# Nanobody variants against aspartate 1-decarboxylase

The target is aspartate 1-decarboxylase from Bacteroidota, an enzyme that makes β-alanine for pantothenate synthesis. The site centers on a strand near its C-terminus, where acidic and hydrophobic side chains sit side by side, and takes in parts of the neighboring strand, loops and helix.

Target sequence: MHHNILKAKIHTVRVTEANVKYKGSITIDEDLLDAAKIKKYEQLYINNASNGSRIMTYVLPGKRGSGEVCMNGGAALHAKEGDIVHVLAFCSLSDEELDKHIPLVVFTDENNHIESIEEYL

Starting nanobody sequence: QLQLVESGGGLVQAGGSLRLSCTASGSARQMGWFRQGPGKEREFVAVIFFETGRTYYVDSVKGRFTISRDNAKNTLYLQMNSLKSEDTAVYYCAARVRTGGDSETYWGKGTRVTVSS

Predicted structure:
């Protein structure tokens, strides 16, 4: 049996820009994606802690070290610059894989740089 | 409360190797290395989780740097091989300690690594 399980979370990042005219969905500093083991084009859920919105979208890598979290196109209708969001990635695991699975949580500072990486036990 | 003392920094030629050490005054649930290059913000380098033994690295150092620990000495190491000029930075040891229901991050004072061509 397979389960859809949390793979990783990037916790409490600040939206740096929201623009409906931009292509894509969400652009995130590639350092954050690497820390969370999130791939280019991967499906993400974005929970907006500032307004309660939840959307599903895909990700594009942003400039490393920039702290960029940019909501593009239709995703920009669900957030504005300065909003606090949580980024969630999920994976499909078999019962056997589930026993060994440990999600990662990336915590960031006020500039969206990595403060810590934690195993979600 | 938790004190971290780094050592092992210095001047090294490009392509060379250096080993950093960080001794902690007490226990932590994980330890890691960050670095700050000239004119740059501090960036994550590597972390080791003590409960699972798992390690994670920033992409630019994978295959060249190895984080490890000596549990008996409460000492964290960073073996840095194939050094490049872009690795020039002050390297900081960081430890996360569980206090009550929360975690706190403690930082060392840093050790300087200079990679010359």
């Amino acid at each position: 049996m397979h389960h859809n399980i949390l793979k990783a979370k990037i916790h409490t990042v600040r939206v740096t820009e929201a623009n409906v005219k931009y292509k894509g969905s969400i652009t995130i500093d590639e350092d954050l994606l690497d820390a969370a083991k999130i791939k280019k084009y991967e499906q993400l859920y974005i929970n907006n802690a500032s307004n309660g919105s939840r959307i599903m979208t895909y990700v594009l890598p942003g400039k490393r070290g920039s702290g960029e979290v940019c909501m593009n196109g239709g995703a920009a209708l669900h957030a504005k610059e300065g909003d606090i969001v949580h980024v969630l990635a999920f994976c499909s695991l078999s019962d056997e894989e589930l026993d060994k699975h440990i999600p990662l949580v990336v915590f960031t500072d006020e500039n969206n740089h990595i403060e810590s990486i934690e195993e979600y036990l | 409360q938790l004190q971290l003392v780094e050592s092992g920094g210095g001047l090294v030629q490009a392509g060379g190797s250096l080993r950093l050490s960080c001794t902690a005054s007490g226990s932590a649930r994980q330890m890691g290395w960050f670095r700050q290059g000239p004119g740059k913000e501090r960036e994550f380098v590597a972390v080791i989780f003590f409960e699972t033994g798992r390690t994670y690295y920033v992409d630019s150092v994978k295959g060249r740097f190895t984080i490890s620990r000596d549990n008996a000495k409460n000492t964290l190491y960073l073996q840095m091989n194939s050094l490049k000029s872009e690795d020039t930075a002050v390297y900081y040891c960081a430890a996360r300690v569980r206090t009550g229901g929360d975690s706190e991050t403690y930082w060392g004072k840093g050790t300087r690594v200079t990679v010359s061509s």

Every structure and binding effect here comes from computation rather than measurement. Residues are numbered sequentially along each chain, not by an antibody scheme. Each design is made from, and compared with, the best one so far, called the baseline; at first this is the starting nanobody.

1. The binder's T52 hydrogen-bonds to the target's E119 and rests against it, so what does T52I do? Predicted binding is weaker, and T52 stays. The model cannot place this design with confidence, which leaves no new contacts to inspect. Isoleucine keeps threonine's branched shape but has no hydroxyl, so the likely cost is the hydrogen bond to the carboxylate.

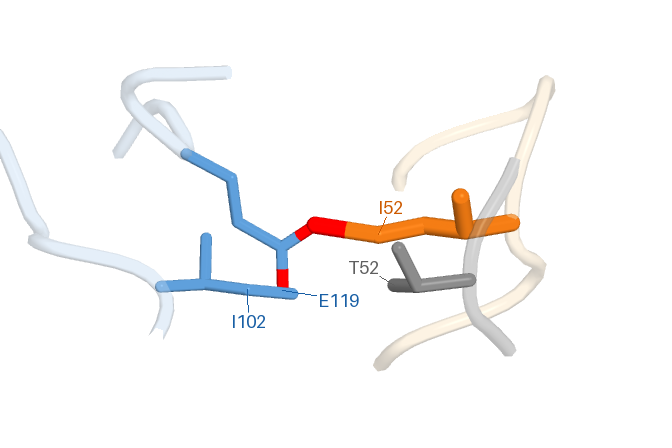
T52I is shown with the old side chain in gray, the new one in orange and the target's I102 and E119 in blue. Dashes in these pictures mark polar contacts in a single prediction; some don't hold up in repeat predictions, and the text doesn't count them.

2. What about T52E, which puts glutamate in place of that same partner of the target's E119? This design ranks lower and is set aside. It has no reliable pose, but chemistry suggests a reason: a hydrogen-bond donor has become a negative charge, right beside another negative charge.

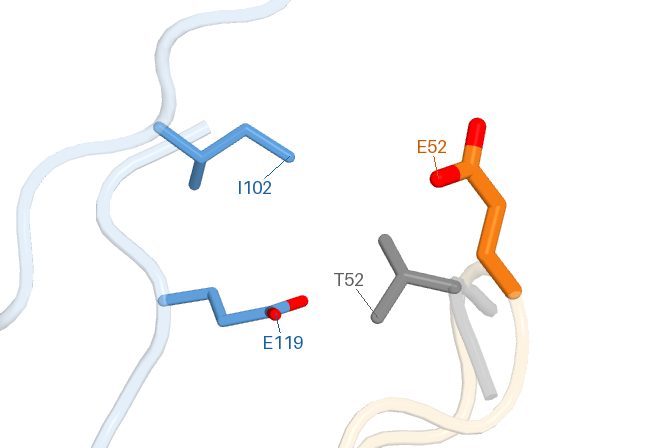
T52E is laid onto the earlier design's pose, near the target's I102 and E119.

3. And if T52A trims the side chain facing the target's E119 to a methyl group? Predicted affinity is lower, so threonine remains. The placement is again uncertain. A larger, a charged and a smaller replacement have now all lost ground, and since each lacks the hydroxyl, that group is probably what matters.

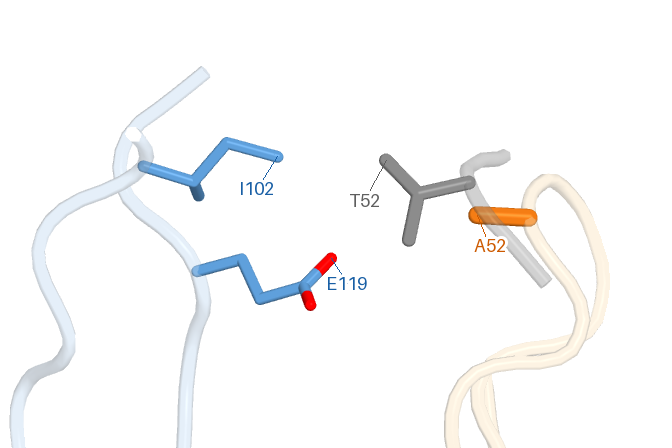
T52A appears with the target's I102 and E119.

4. The binder's R96 lies against the target's S116 and forms a salt bridge with its E118; how does R96K fare? The change is predicted to be tolerated, ranking about level with the baseline, which keeps R96. Lysine touches both target residues and preserves the salt bridge. A long side chain with a positive tip seems to be enough here, whichever group carries the charge.

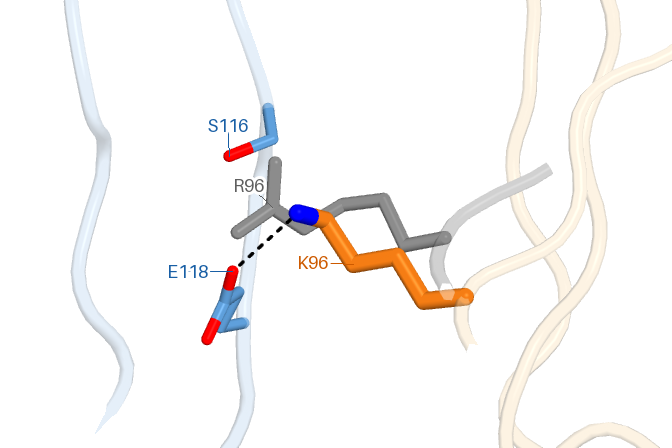
R96K is drawn beside the target's S116 and E118.

5. What happens with F49K, where the binder's phenylalanine lies across the target's I117, E118 and E119? By the model, this design is less likely to bind, and it is dropped. No dependable pose emerges. Lysine might seem a natural partner for the glutamates, but the position also covers an isoleucine, and burying a charge against that nonpolar surface is probably costly.

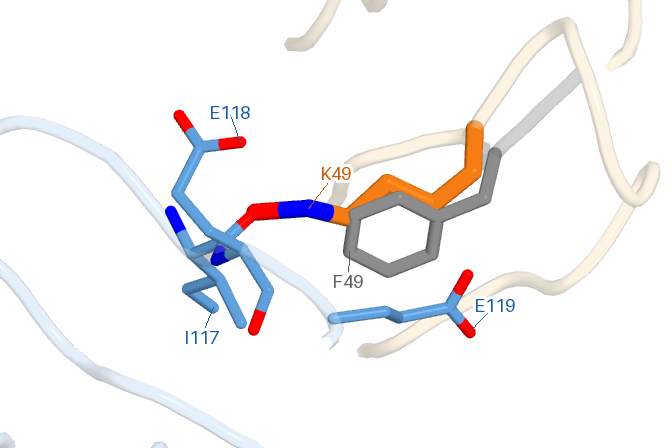
F49K is shown with the target's I117, E118 and E119.

6. How does F49M compare, exchanging the same ring over the target's I117, E118 and E119 for methionine? Predicted binding is far stronger, and this design becomes the baseline. M49 contacts the target's I117 and E119. Elsewhere, the binder's Y56 gains contact with the target's I117, and the binder's E41 with the target's N111. A slim, flexible, nonpolar chain may fit the strand better than a rigid ring and let its neighbors settle closer.

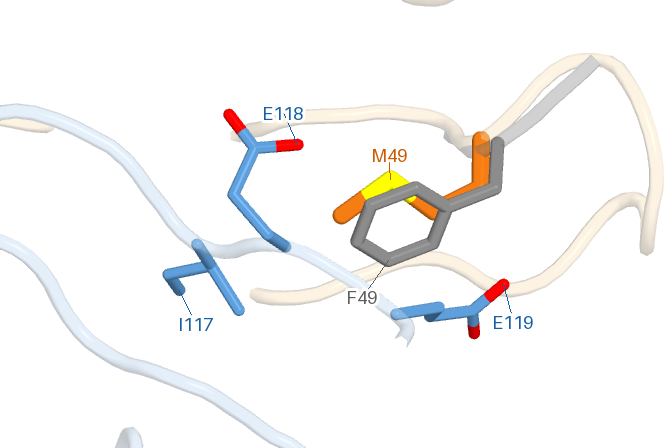
F49M is seen alongside the target's I117, E118 and E119.

7. The binder's V47 only grazes the target's I117, so what follows from V47L? The design ranks lower, and valine is kept. Leucine does make fuller contact with the target's I117, but the binder's F44 loses its own contact with that residue. The extra carbon seems to displace a neighbor, trading one contact for another.

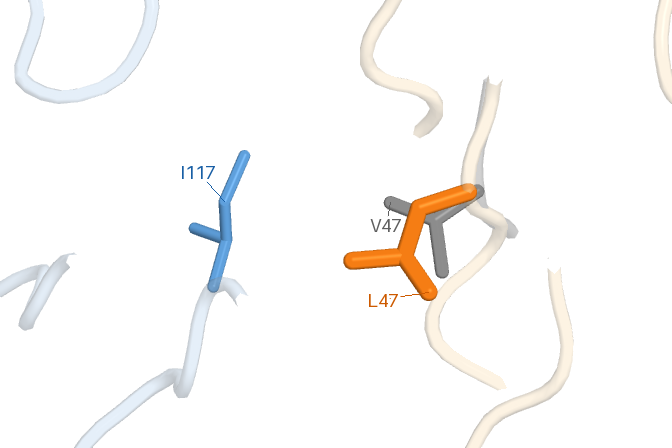
V47L is drawn next to the target's I117.

8. What does M49E do, given that the binder's methionine rests on the target's I117 and E119? Predicted affinity is far lower, and M49 stays. The model finds no convincing arrangement for the pair. Glutamate is close to methionine in length, so charge is the likely problem: it would sit between a hydrophobic side chain and another acid.

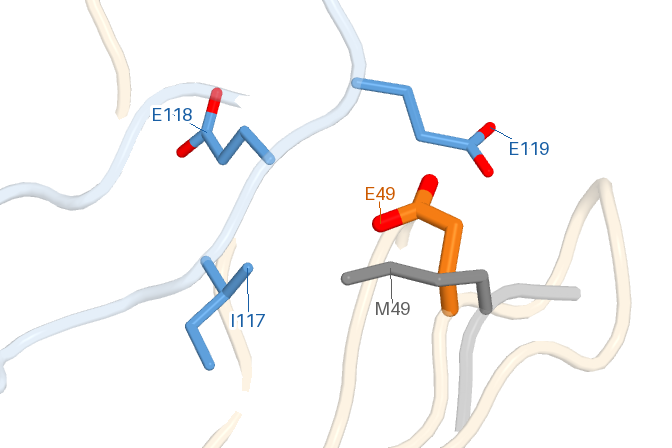
M49E appears with the target's I117, E118 and E119.

9. And M49L, which offers leucine to the target's I117 and E119 in methionine's place? This change is predicted to be very damaging and is not kept. L49 still touches the target's E119 but loses its I117, and a new contact between the binder's E41 and the target's H113 does not compensate. Being hydrophobic is apparently not enough; methionine's unbranched chain may reach where the shorter, forked leucine cannot.

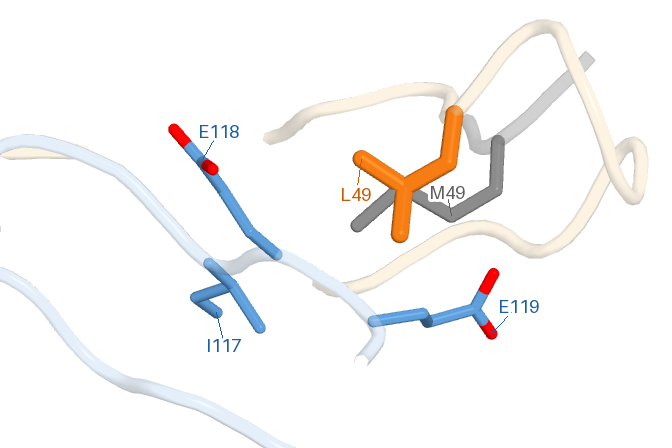
M49L is shown near the target's I117, E118 and E119.

10. In this baseline the binder's R54 just brushes the target's K100, I102 and E119; what comes of R54F? Predicted binding is weaker, so the baseline stands. The ring settles against the target's L104, I117 and E119, and the binder's Q30 and Y56 gain hydrogen bonds. However, the binder's M49 shifts from the target's I117 to its E118, and the binder's E41 lets go of the target's N111. A bulky, nonpolar ring may disturb the surrounding fit while offering the nearby carboxylate no polar partner.

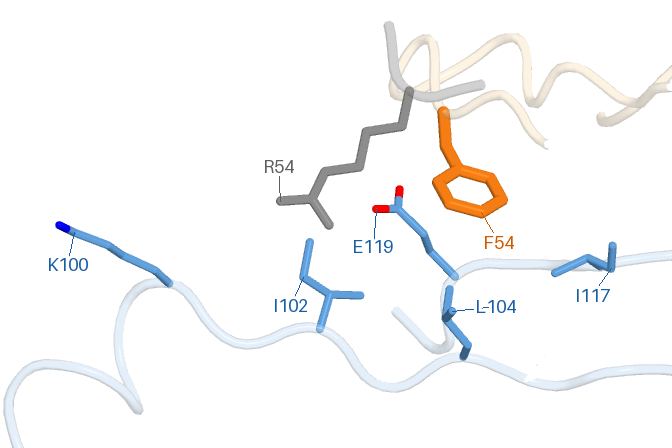
R54F is drawn among the target's K100, I102, L104, I117 and E119.

11. What is the effect of Y56A, where the binder's tyrosine touches the target's K37, L104 and I117 and hydrogen-bonds to its E119? The design ranks far lower and is discarded. Alanine scarcely reaches the target's I117. The binder's V47, M49 and R54 pick up contacts, while its Q30 and E41 lose hydrogen bonds. Those adjustments apparently cannot replace a residue that both covers a hydrophobic patch and bonds to the acid at its edge.

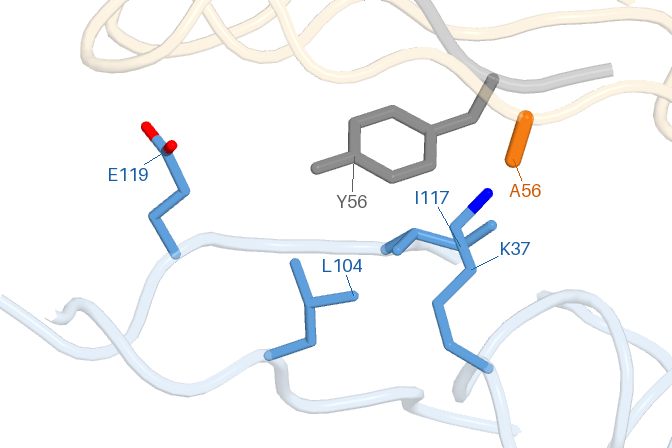
Y56A is shown with the target's K37, L104, I117 and E119.

12. The binder's Q30 hydrogen-bonds to the target's E118 and to the backbone of its I117, so how does Q30I fare? It is less likely to bind, by the model, and glutamine remains. I30 leans on the target's E118, as the binder's M49 and R96 now do, but it forms no hydrogen bonds. The added packing seems a poor exchange for an amide that satisfies the strand's polar groups.

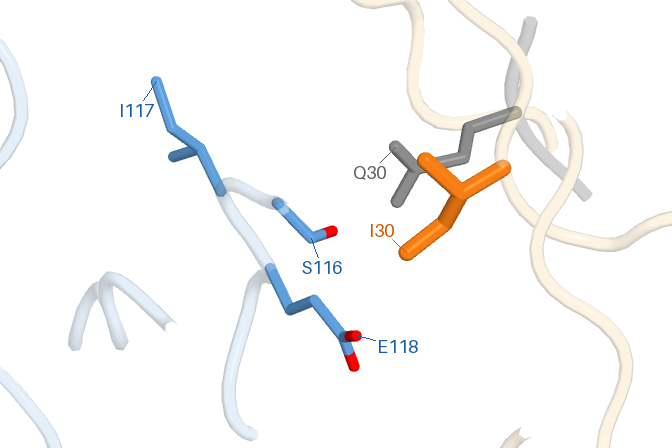
Q30I appears beside the target's S116, I117 and E118.

13. What if R96N replaces the arginine that touches the target's S116 and pairs with its E118? Predicted affinity is much lower, so R96 is retained. Asparagine hardly meets either residue. The binder's R98 takes up a salt bridge with the target's E118, but the binder's Q30 loses its hydrogen bond to that glutamate. Reach and charge appear to be needed at position 96 itself, since a charge supplied from nearby does not rescue the design.

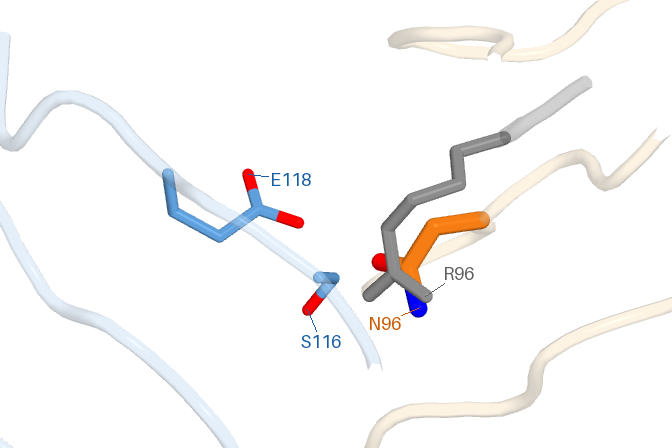
R96N is drawn with the target's S116 and E118.

14. How does Y56R do, putting arginine where the binder's tyrosine meets the target's K37, L104, I117 and E119? Predicted binding is far weaker, and Y56 stays. With no trustworthy pose, the reason is a conjecture. Arginine could in principle pair with the glutamate, but it would cover the hydrophobic patch poorly and bring a positive charge near the target's K37.

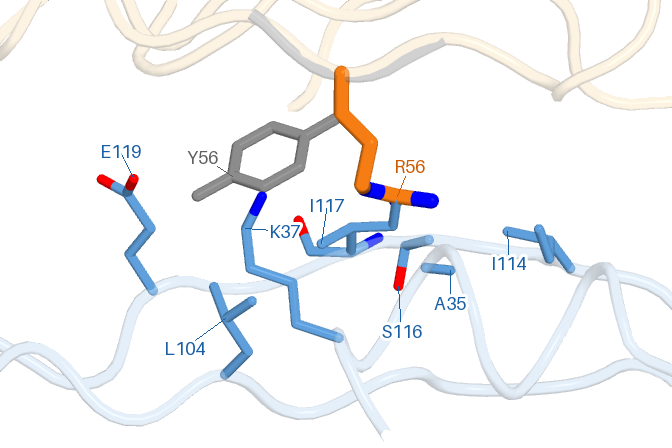
Y56R is laid onto the earlier design's pose, with target residues including K37, L104, I117 and E119.

15. The binder's R29 forms a salt bridge with the target's E118; what does R29Y do? The change is predicted to be advantageous, and it joins M49 in the baseline. Y29 both hydrogen-bonds to that glutamate and lies against it, although the binder's E41 loses some contact with the target's N111. With the binder's R96 already supplying a countercharge, a ring tipped with a donor may add more than another positive charge does.

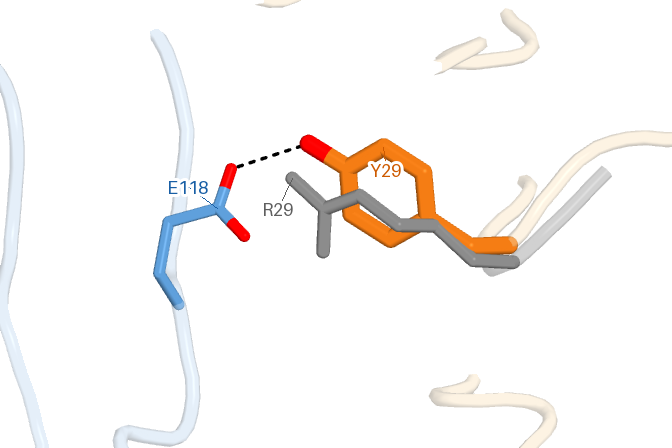
R29Y is shown next to the target's E118.

16. On this baseline, what comes of R96S, at the arginine that rests on the target's S116 and bridges to its E118? The design ranks far lower and is not carried forward. Serine makes no lasting contact with the target, and the binder's Q30 again loses its hydrogen bond to the target's E118. Taken with lysine and asparagine, this suggests that a long cation both engages the glutamate and holds it in place for other partners.

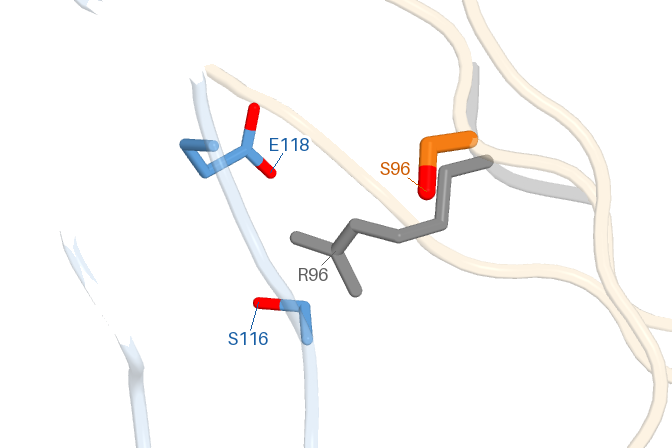
R96S appears near the target's S116 and E118.

17. The binder's R54 now lies against the target's E119 and forms a salt bridge with it, so how does R54H compare? Predicted affinity is higher, and H54 enters the baseline. Histidine keeps the contact and makes a hydrogen bond in place of the salt bridge, with no contacts altered elsewhere. Its compact ring may be easier to hold in position than a flexible arginine, and unlike phenylalanine it can donate a hydrogen bond.

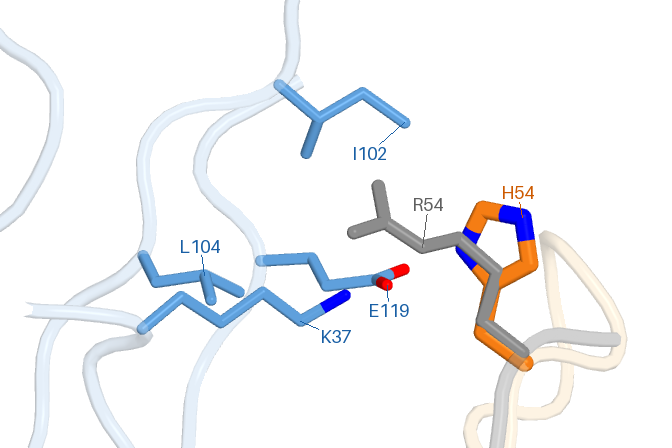
R54H is drawn with the target's K37, I102, L104 and E119.

18. What about Y29Q, where the binder's tyrosine touches the target's E118 and hydrogen-bonds to it? By the model, the design is less likely to bind, so Y29 is kept. Glutamine has no consistent contact with the target. It can donate a hydrogen bond, but it probably falls short of a partner that both arginine and tyrosine can reach.

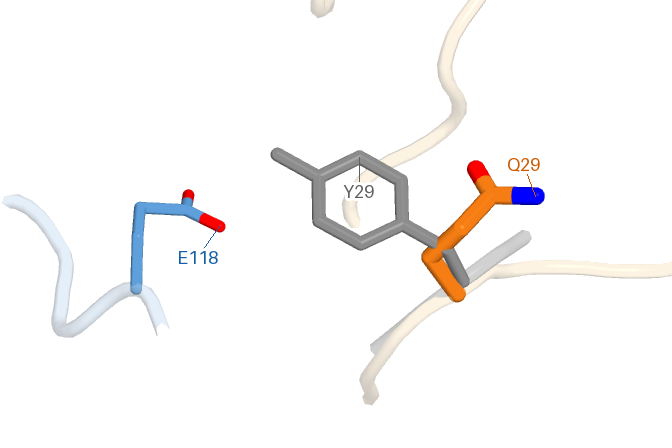
Y29Q is seen beside the target's E118.

19. The binder's Y56 now lies on the target's L104, I117 and E119 and hydrogen-bonds to that glutamate; what does Y56M do? Predicted binding is weaker, and tyrosine stays. Methionine contacts the target's A35, L104 and I117 but gives up its E119. The binder's F34, R96 and T105 gain contacts with the target's E115, while the binder's Q30 and E41 lose hydrogen bonds. Methionine seems to do only the hydrophobic part of tyrosine's job, which may explain why it costs less than alanine or arginine does on an earlier baseline.

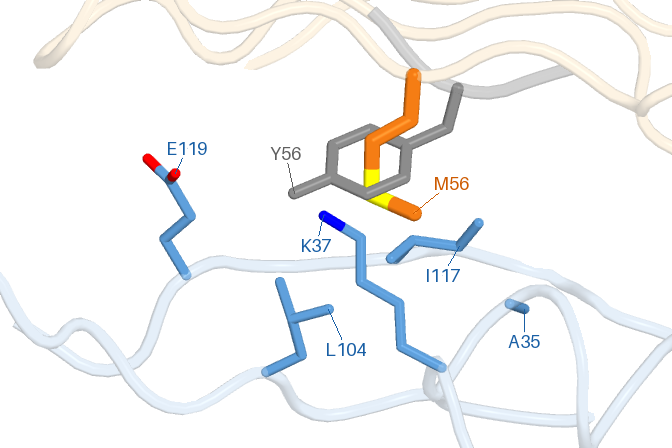
Y56M is shown among the target's A35, K37, L104, I117 and E119.

The best design overall is design 17, which carries R29Y+F49M+R54H. It ranks far higher than the starting nanobody, and its interface is predicted with confidence.

Its sequence: QLQLVESGGGLVQAGGSLRLSCTASGSAYQMGWFRQGPGKEREFVAVIMFETGHTYYVDSVKGRFTISRDNAKNTLYLQMNSLKSEDTAVYYCAARVRTGGDSETYWGKGTRVTVSS

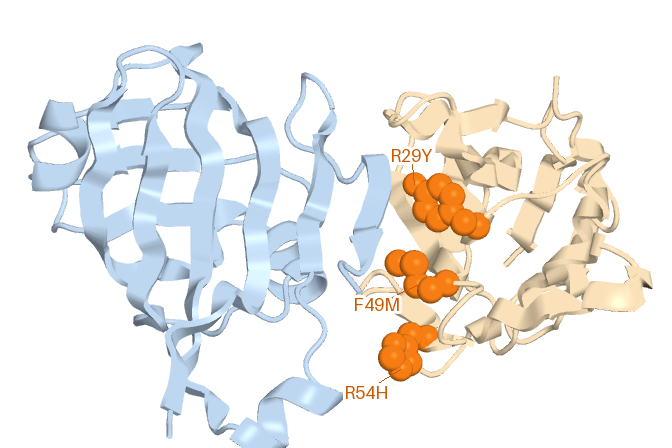
The whole final complex is shown with the target in pale blue, the binder in pale orange and the side chains that differ from the start as orange spheres.

What, then, does this target want from a binder? The predictions favor a surface matched to the target's I117, E118 and E119. Around the target's E118, they favor a long, positive side chain at binder position 96, either arginine or lysine, with tyrosine at 29 and a glutamine at 30 that also bonds to the strand's backbone. Around the target's E119, they favor hydrogen-bond donors that also fit closely: the binder's T52, H54 and Y56. Over the target's hydrophobic I117 and L104, they favor a flexible methionine at binder position 49 and the tyrosine ring at 56, with valine at 47 leaving room for the binder's F44.

The predictions argue against a charge of either sign or a leucine at binder position 49, short neutral residues at 96, extra bulk at 47, and the loss of the polar group at 30, 52, 54 or 56. Nor does an acidic site call for positive charge everywhere: at binder positions 29 and 54, a hydrogen-bonding ring ranks higher than an arginine in a salt bridge.